# Reading a nanobody interface with ORF1 of ISSen4

The target is ORF1 of ISSen4, from Enterobacterales, and the sequence used may be just one domain of it. The binder is a 122-residue nanobody.

Target sequence: MKKRFSDEQIICILREAEAGVSARELCRKHAISDATFYTWRKKYGGMEVPEVKRLKSLEEERQTQEAAC

Starting nanobody: QVQLVESGGGLVQAGGSLRLSCAASGLTFSLYELGWFRQAPGKEREFVAAIDTKGETAYADSVKGRFTISRDNSKNTQYLQMNSLKPEDTAVYYCAALGLRRGGGGGYLNYWGQGTQVTVSS

Co-folded model of the target and the binder:
Amino acid sequence: MKKRFSDEQIICILREAEAGVSARELCRKHAISDATFYTWRKKYGGMEVPEVKRLKSLEEERQTQEAAC
Amino acid sequence: QVQLVESGGGLVQAGGSLRLSCAASGLTFSLYELGWFRQAPGKEREFVAAIDTKGETAYADSVKGRFTISRDNSKNTQYLQMNSLKPEDTAVYYCAALGLRRGGGGGYLNYWGQGTQVTVSS
Repeated sequence: MKKRFSDEQIICILREAEAGVSARELCRKHAISDATFYTWRKKYGGMEVPEVKRLKSLEEERQTQEAAC
Repeated sequence: QVQLVESGGGLVQAGGSLRLSCAASGLTFSLYELGWFRQAPGKEREFVAAIDTKGETAYADSVKGRFTISRDNSKNTQYLQMNSLKPEDTAVYYCAALGLRRGGGGGYLNYWGQGTQVTVSS
């Protein structure tokens, strides 16, 4: 693969953070830098996530992610 | 409505120090993981520092040992102390409140300030 983490894997890691797992523990567990983790937080939040886009992403993510998580 | 307002930027000589502040209205910082990002001309916005709700900090490798993030929840404010500044630290610095999906006051949206310019001359 040209990319170390798929978007689905990234979303799973961020869901662990939402469940209360610390950034330090997630970075250690998944062997990622702090910079990588917070870049993911930036990418999946904030600037370009209107309610409609987010709902559609979550629906697609749920169908795919239930198999992957 | 949510506003994050940065202050404390400016021009400083290499080796100097600056302290950035970010005050919030419309949200309660104590419920958020807070951070700073920066963007130099022609580059992507990059991670600088973060502090979680328990006070644990994380830093980009390029700033470790020189920058210190802190928060004062009673003033709804976070700070970035920047010491031993280098010309390569020149950038617009953005304050961030990083939401989580299960967050109480903020949901999962991230909030950003408008940015403050930091220029380090040699």

The site is mostly helical. It takes in target L14, A17, E18, A19, A23 and R24, a stretch with D34, A35, Y38, T39, R41, K42 and Y44, the G45–M47 loop, and V52. It thus mixes nonpolar surface with charged side chains, whose long stems can also support hydrophobic contact.

Residues are numbered sequentially along each chain, not by an antibody scheme, and every change is in the nanobody. All structures and effects on binding here are a prediction model's plausible guesses, and none has been measured. The starting design, which the model cannot place on the target with confidence, serves as the best design so far until a candidate improves on it.

## CDR2 and CDR3

The first candidate is A50I+L100V+Y108D+N110T, and its predicted affinity is lower than that of the start. It adds bulk in CDR2 and, among its CDR3 changes, trades an aromatic ring for a negative charge. Neither design settles into a reliable pose, so contacts cannot explain the drop. The changes are discarded.

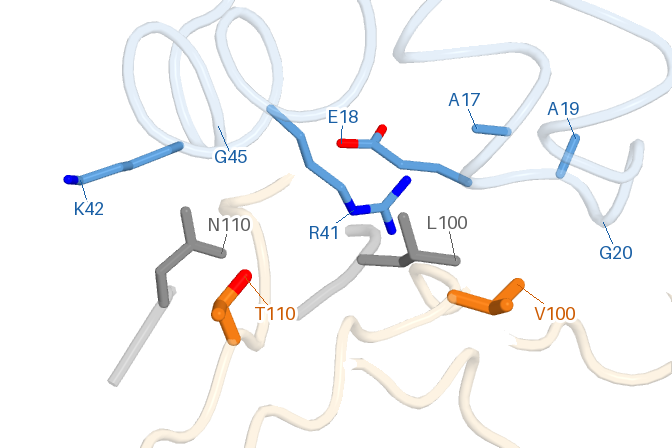
L100V and N110T near target E18, R41 and K42, with old side chains in gray, new ones in orange and target residues in blue. These views use one predicted model apiece and draw its polar contacts as dashes; a bond that most other predictions lack is treated as absent in the text.

A58L+L100T+Y108F is predicted to be damaging and is also set aside. The binder's placement is still uncertain, and with the changes made together, none can be blamed individually.

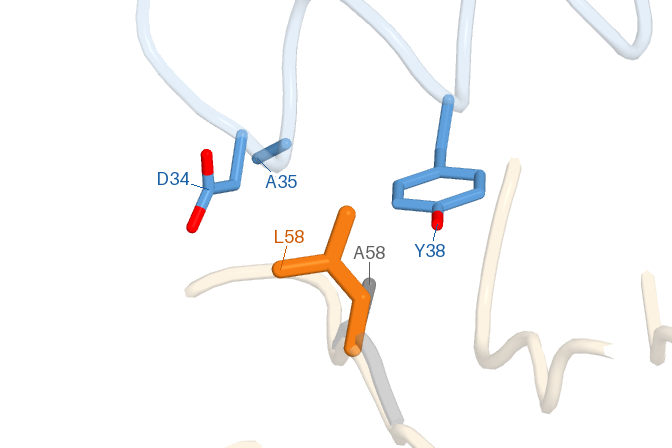
A58L beside target D34, A35 and Y38, with the old binder laid onto the new pose.

With T57P, predicted affinity is about unchanged. Proline restricts the CDR2 backbone and removes an amide hydrogen, but there is no dependable pose in which to judge either effect. T57 stays.

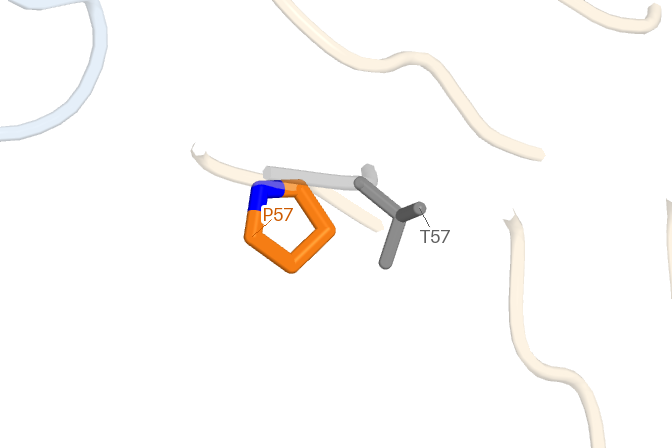
T57P, with no target residue close enough to be drawn.

With A58F, predicted affinity increases. The model now places the binder confidently, with the new CDR2 ring against target A23, R24, D34 and Y38. Phenylalanine reaches much farther than alanine, and it probably anchors the loop by covering the nonpolar parts of these residues. Because the change comes alone, it earns the credit, and this becomes the best design so far.

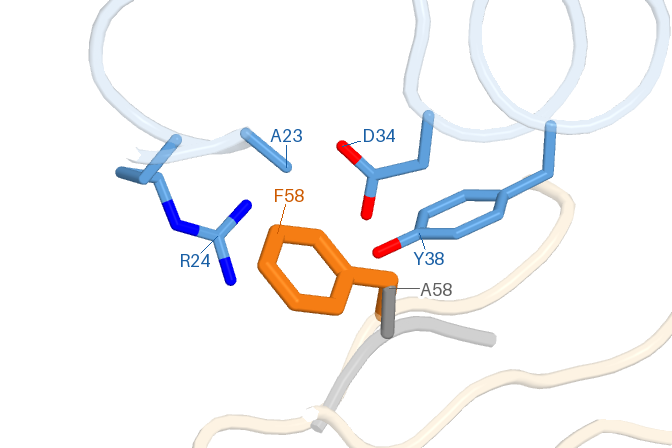
A58F among target A23, R24, D34 and Y38.

## Around target R24, R41 and the G45–M47 loop

E56G+L98F+L100I makes the nanobody less likely to bind, by the model. Beforehand, binder E56 forms a salt bridge with target R24. In CDR3, L98 rests on target Y38 and R41 and makes a backbone hydrogen bond to R41, while L100 lies against A17, E18 and R41. Afterwards the pose is uncertain. Glycine cannot keep the salt bridge, which is a plausible cost, though the CDR3 changes may contribute. None is kept.

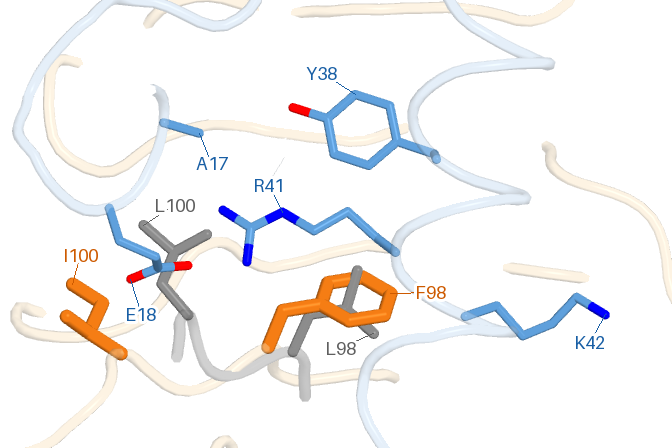
L100I and L98F near target A17, E18, Y38, R41 and K42.

L109H is predicted to be tolerated. Neither leucine nor histidine makes lasting contact with the target from this CDR3 position, which fits the lack of effect. L109 remains.

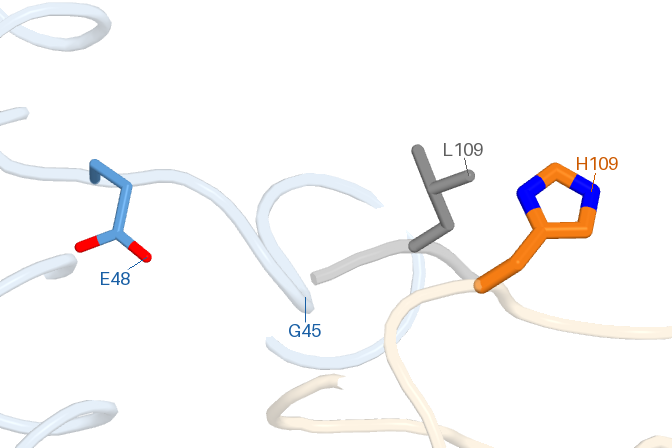
L109H with target G45 and E48.

G99L+G104Q+Y108K leaves predicted affinity roughly where it is. Binder G99 makes a backbone hydrogen bond to target R41, whereas leucine only grazes that residue. Position 104 stays clear of the target, and lysine gives up the faint contact of Y108 with the G45–M47 loop. Hydrogen bonds from binder L98 and N110 to R41 also disappear. The contacts do not explain why these losses cost so little, and the candidate is not adopted.

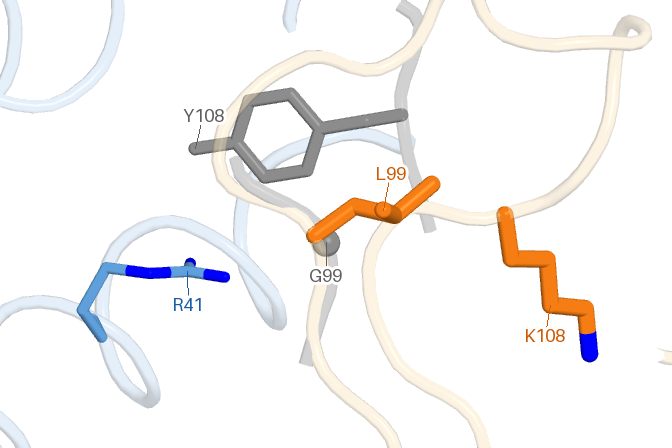
Y108K and G99L with target R41, the old binder laid onto the new pose.

## CDR3 and the surface from target L14 to Y38

For L34M+K54G+G107F+Y108F, predicted affinity is higher. Binder positions 34, in CDR1, and 54, in CDR2, have no persistent target contact before or after. In CDR3, however, F107 meets target L14, R15 and R62, where glycine made no lasting contact. F108 leaves the tyrosine's marginal place by the loop and lies against L14, A17, E18 and R41.

Burying these rings against nonpolar surface is the likeliest source of the gain. Still, the pose shifts and no change is tested alone, so this is an inference. The whole set enters the best design so far.

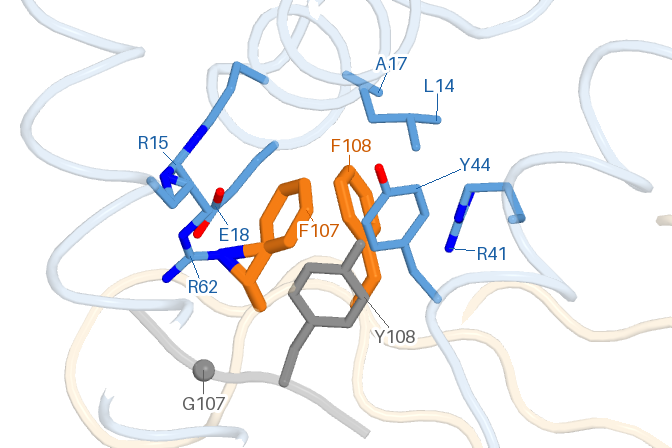
Y108F and G107F near target L14, R15, A17, E18, R41 and R62, with the old binder laid onto the new pose.

With F58R+L100F+F108S, predicted affinity decreases sharply, and the model no longer finds a reliable placement. Arginine replaces the ring on target A23, R24, D34 and Y38, bringing a positive charge close to R24. Serine is too small to cover the L14 surface as F108 does, and position 100, which only brushes E18 and R41, gets bulkier. Losing aromatic contacts in both loops probably explains the fall. The candidate is rejected.

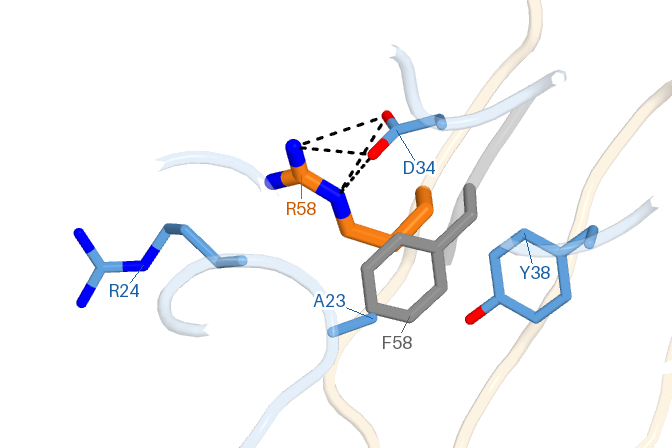
F58R beside target A23, R24, D34 and Y38.

## Target Y38, R41 and their neighbours

T57V+L98F+L100T is predicted to be advantageous and becomes the best design so far. V57 keeps the hydrogen bond that threonine made to target R24, as it comes from the backbone. F98 lies against both Y38 and R41, though the backbone hydrogen bond from L98 to R41 is gone. T100 lets go of leucine's light contact with E18 and R41.

The pose shifts again. Binder F107 gains contact with target A17 and R41, including a backbone hydrogen bond to R41. F108 leaves E18 and R41 and now sits on L14 and V52, with its backbone bonded to that of G46. The benefit may lie in this rearrangement as a whole. L98F and L100T each appeared in an earlier unfavorable candidate, a reminder that a group's outcome is no verdict on each member.

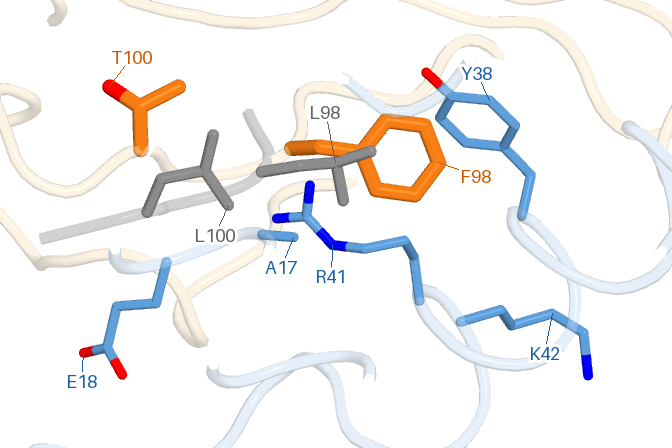
L98F and L100T near target A17, E18, Y38, R41 and K42.

A50S+F58Y+F98N+F108I gives a much lower predicted affinity and is dropped. Binder A50, F58 and F98 all touch target Y38, and each becomes more polar, while isoleucine replaces the ring on L14 and V52. The pose becomes uncertain. Y38 plausibly prefers nonpolar neighbours, but this candidate cannot tell us whether tyrosine alone would be acceptable at 58.

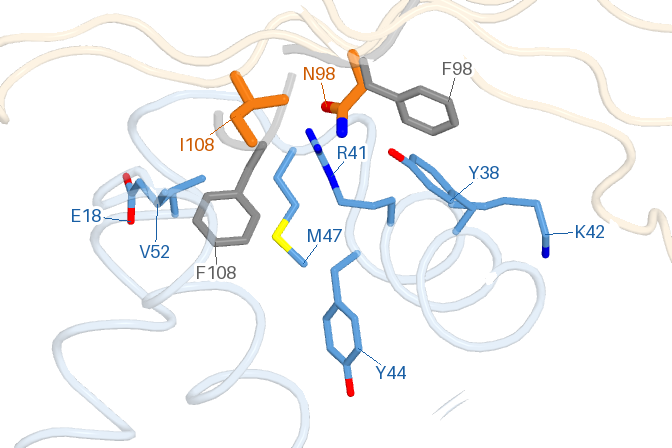
F108I and F98N near target Y38, R41, M47 and V52, with the variant laid onto the earlier design's pose.

By the model, F58K+G99D+F108S is far less likely to bind. It removes the rings facing the target's R24 and L14 patches and adds a charge at binder 99, whose backbone had bonded to R41. Lysine and aspartate might look like partners for target D34 and R41, yet no reliable pose emerges. Any charge pairing apparently fails to make up for the lost rings, and the changes are not kept.

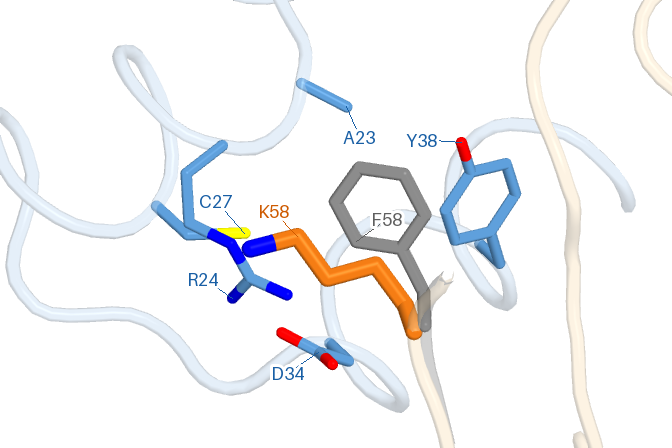
F58K beside target A23, R24, D34 and Y38, with the variant laid onto the earlier design's pose.

F98L+F107L+L109Q is predicted to be strongly damaging and is discarded. L98 still touches target Y38 and regains its backbone hydrogen bond to R41, but no longer lies against that residue. Whereas F107 spans L14, A17, E18 and R41 and hydrogen bonds to R41, L107 reaches only E18. Glutamine at 109 loses a glancing contact with G46 and M47.

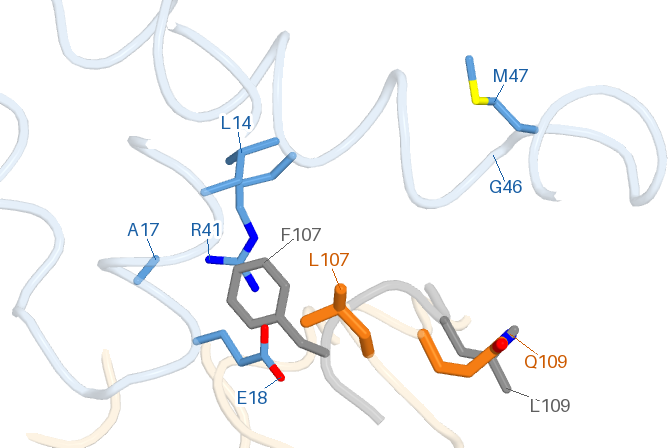
F107L and L109Q near target L14, A17, E18, R41, G46 and M47.

## The interface rim and the aromatic contacts

L109Q alone leaves predicted affinity essentially the same and is not carried forward. The same light contact with target G46 and M47 vanishes at no evident cost. This suggests that the previous candidate's large loss comes from F98L, F107L or both.

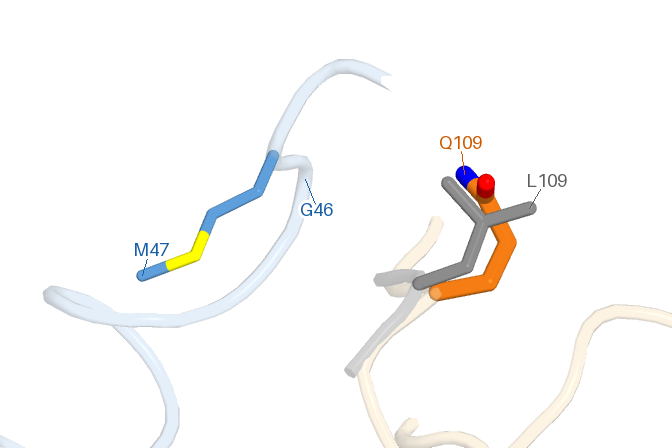
L109Q next to target G46 and M47.

L31T is predicted to be tolerated. This CDR1 position stays off the target with either side chain, so making it more polar has no obvious contact to disturb. L31 is retained.

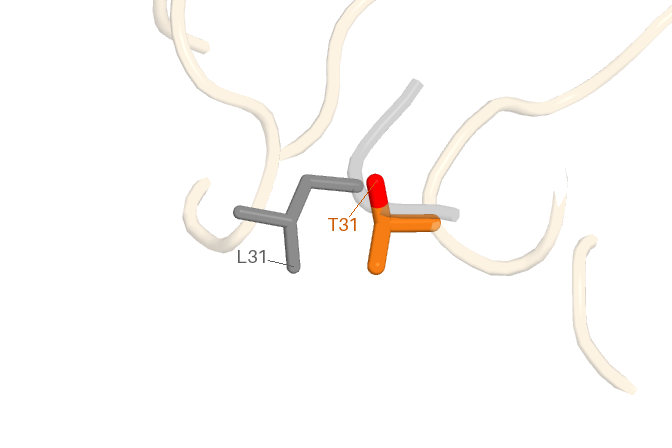
L31T, with no target residue near enough to be drawn.

With F58A+F98L+F107L, predicted affinity decreases greatly, and the candidate is rejected. A58 still touches target D34 and Y38 but no longer reaches A23 or R24. Nearby, binder E56 loses contact with R24, and the backbone hydrogen bonds from V57 to R24 and from Y59 to D34 disappear. L98 keeps only Y38.

This time L107 keeps the phenylalanine's partners and adds a backbone hydrogen bond to E18. New contacts also form from binder E33, R45 and R101 to target Y38, K42 and E18, respectively. These gains do not rescue the prediction, perhaps because CDR2 has loosened and leucine covers less surface than a ring.

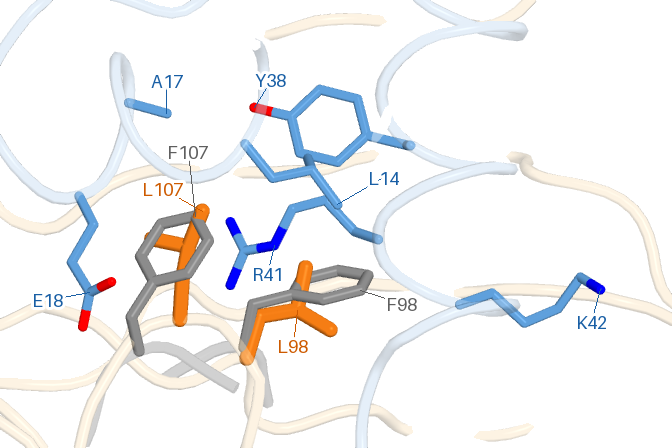
F107L and F98L near target L14, A17, E18, Y38, R41 and K42.

## What the target wants from a binder

The best design overall carries L34M+K54G+T57V+A58F+L98F+L100T+G107F+Y108F. Its predicted affinity is far higher than that of the start, and the model is confident of its interface.

Final nanobody: QVQLVESGGGLVQAGGSLRLSCAASGLTFSLYEMGWFRQAPGKEREFVAAIDTGGEVFYADSVKGRFTISRDNSKNTQYLQMNSLKPEDTAVYYCAAFGTRRGGGGFFLNYWGQGTQVTVSS

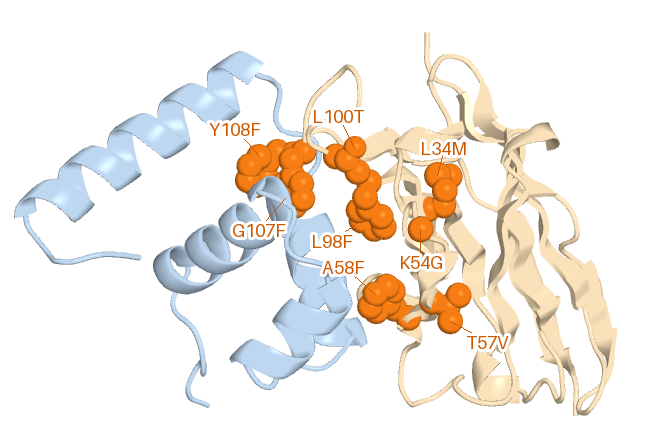
The whole final complex, with the target in pale blue, the binder in pale orange and side chains that differ from the start as orange spheres.

The predictions favor broad, nonpolar rings in both CDR2 and CDR3. The clearest case is binder F58, on target A23, R24, D34 and Y38, whose benefit appears in isolation. Combined changes support F98 on Y38 and R41, F107 across L14, A17, E18 and R41, and F108 on L14 and V52. Binder A50 and framework F37, F47 and W112 complete the nonpolar cover over the target's D34–K42 stretch.

Around these rings, the modelled interface pairs target arginines with acidic side chains: binder E56 with R24, and E33 with R41. E33 also hydrogen bonds to Y38. The backbones of binder V57, Y59, G99, F107 and F108 supply further hydrogen bonds, while R101 and N110 bond to the target backbone at E18 and R41. Most of these bonds are not tested individually.

Binder positions 31 and 109 accept the polar replacements tried, with no predicted gain. The predictions argue against trading the phenylalanines at 58, 98, 107 and 108 for smaller, polar or charged side chains, since every candidate that replaces several of them has a much lower predicted affinity.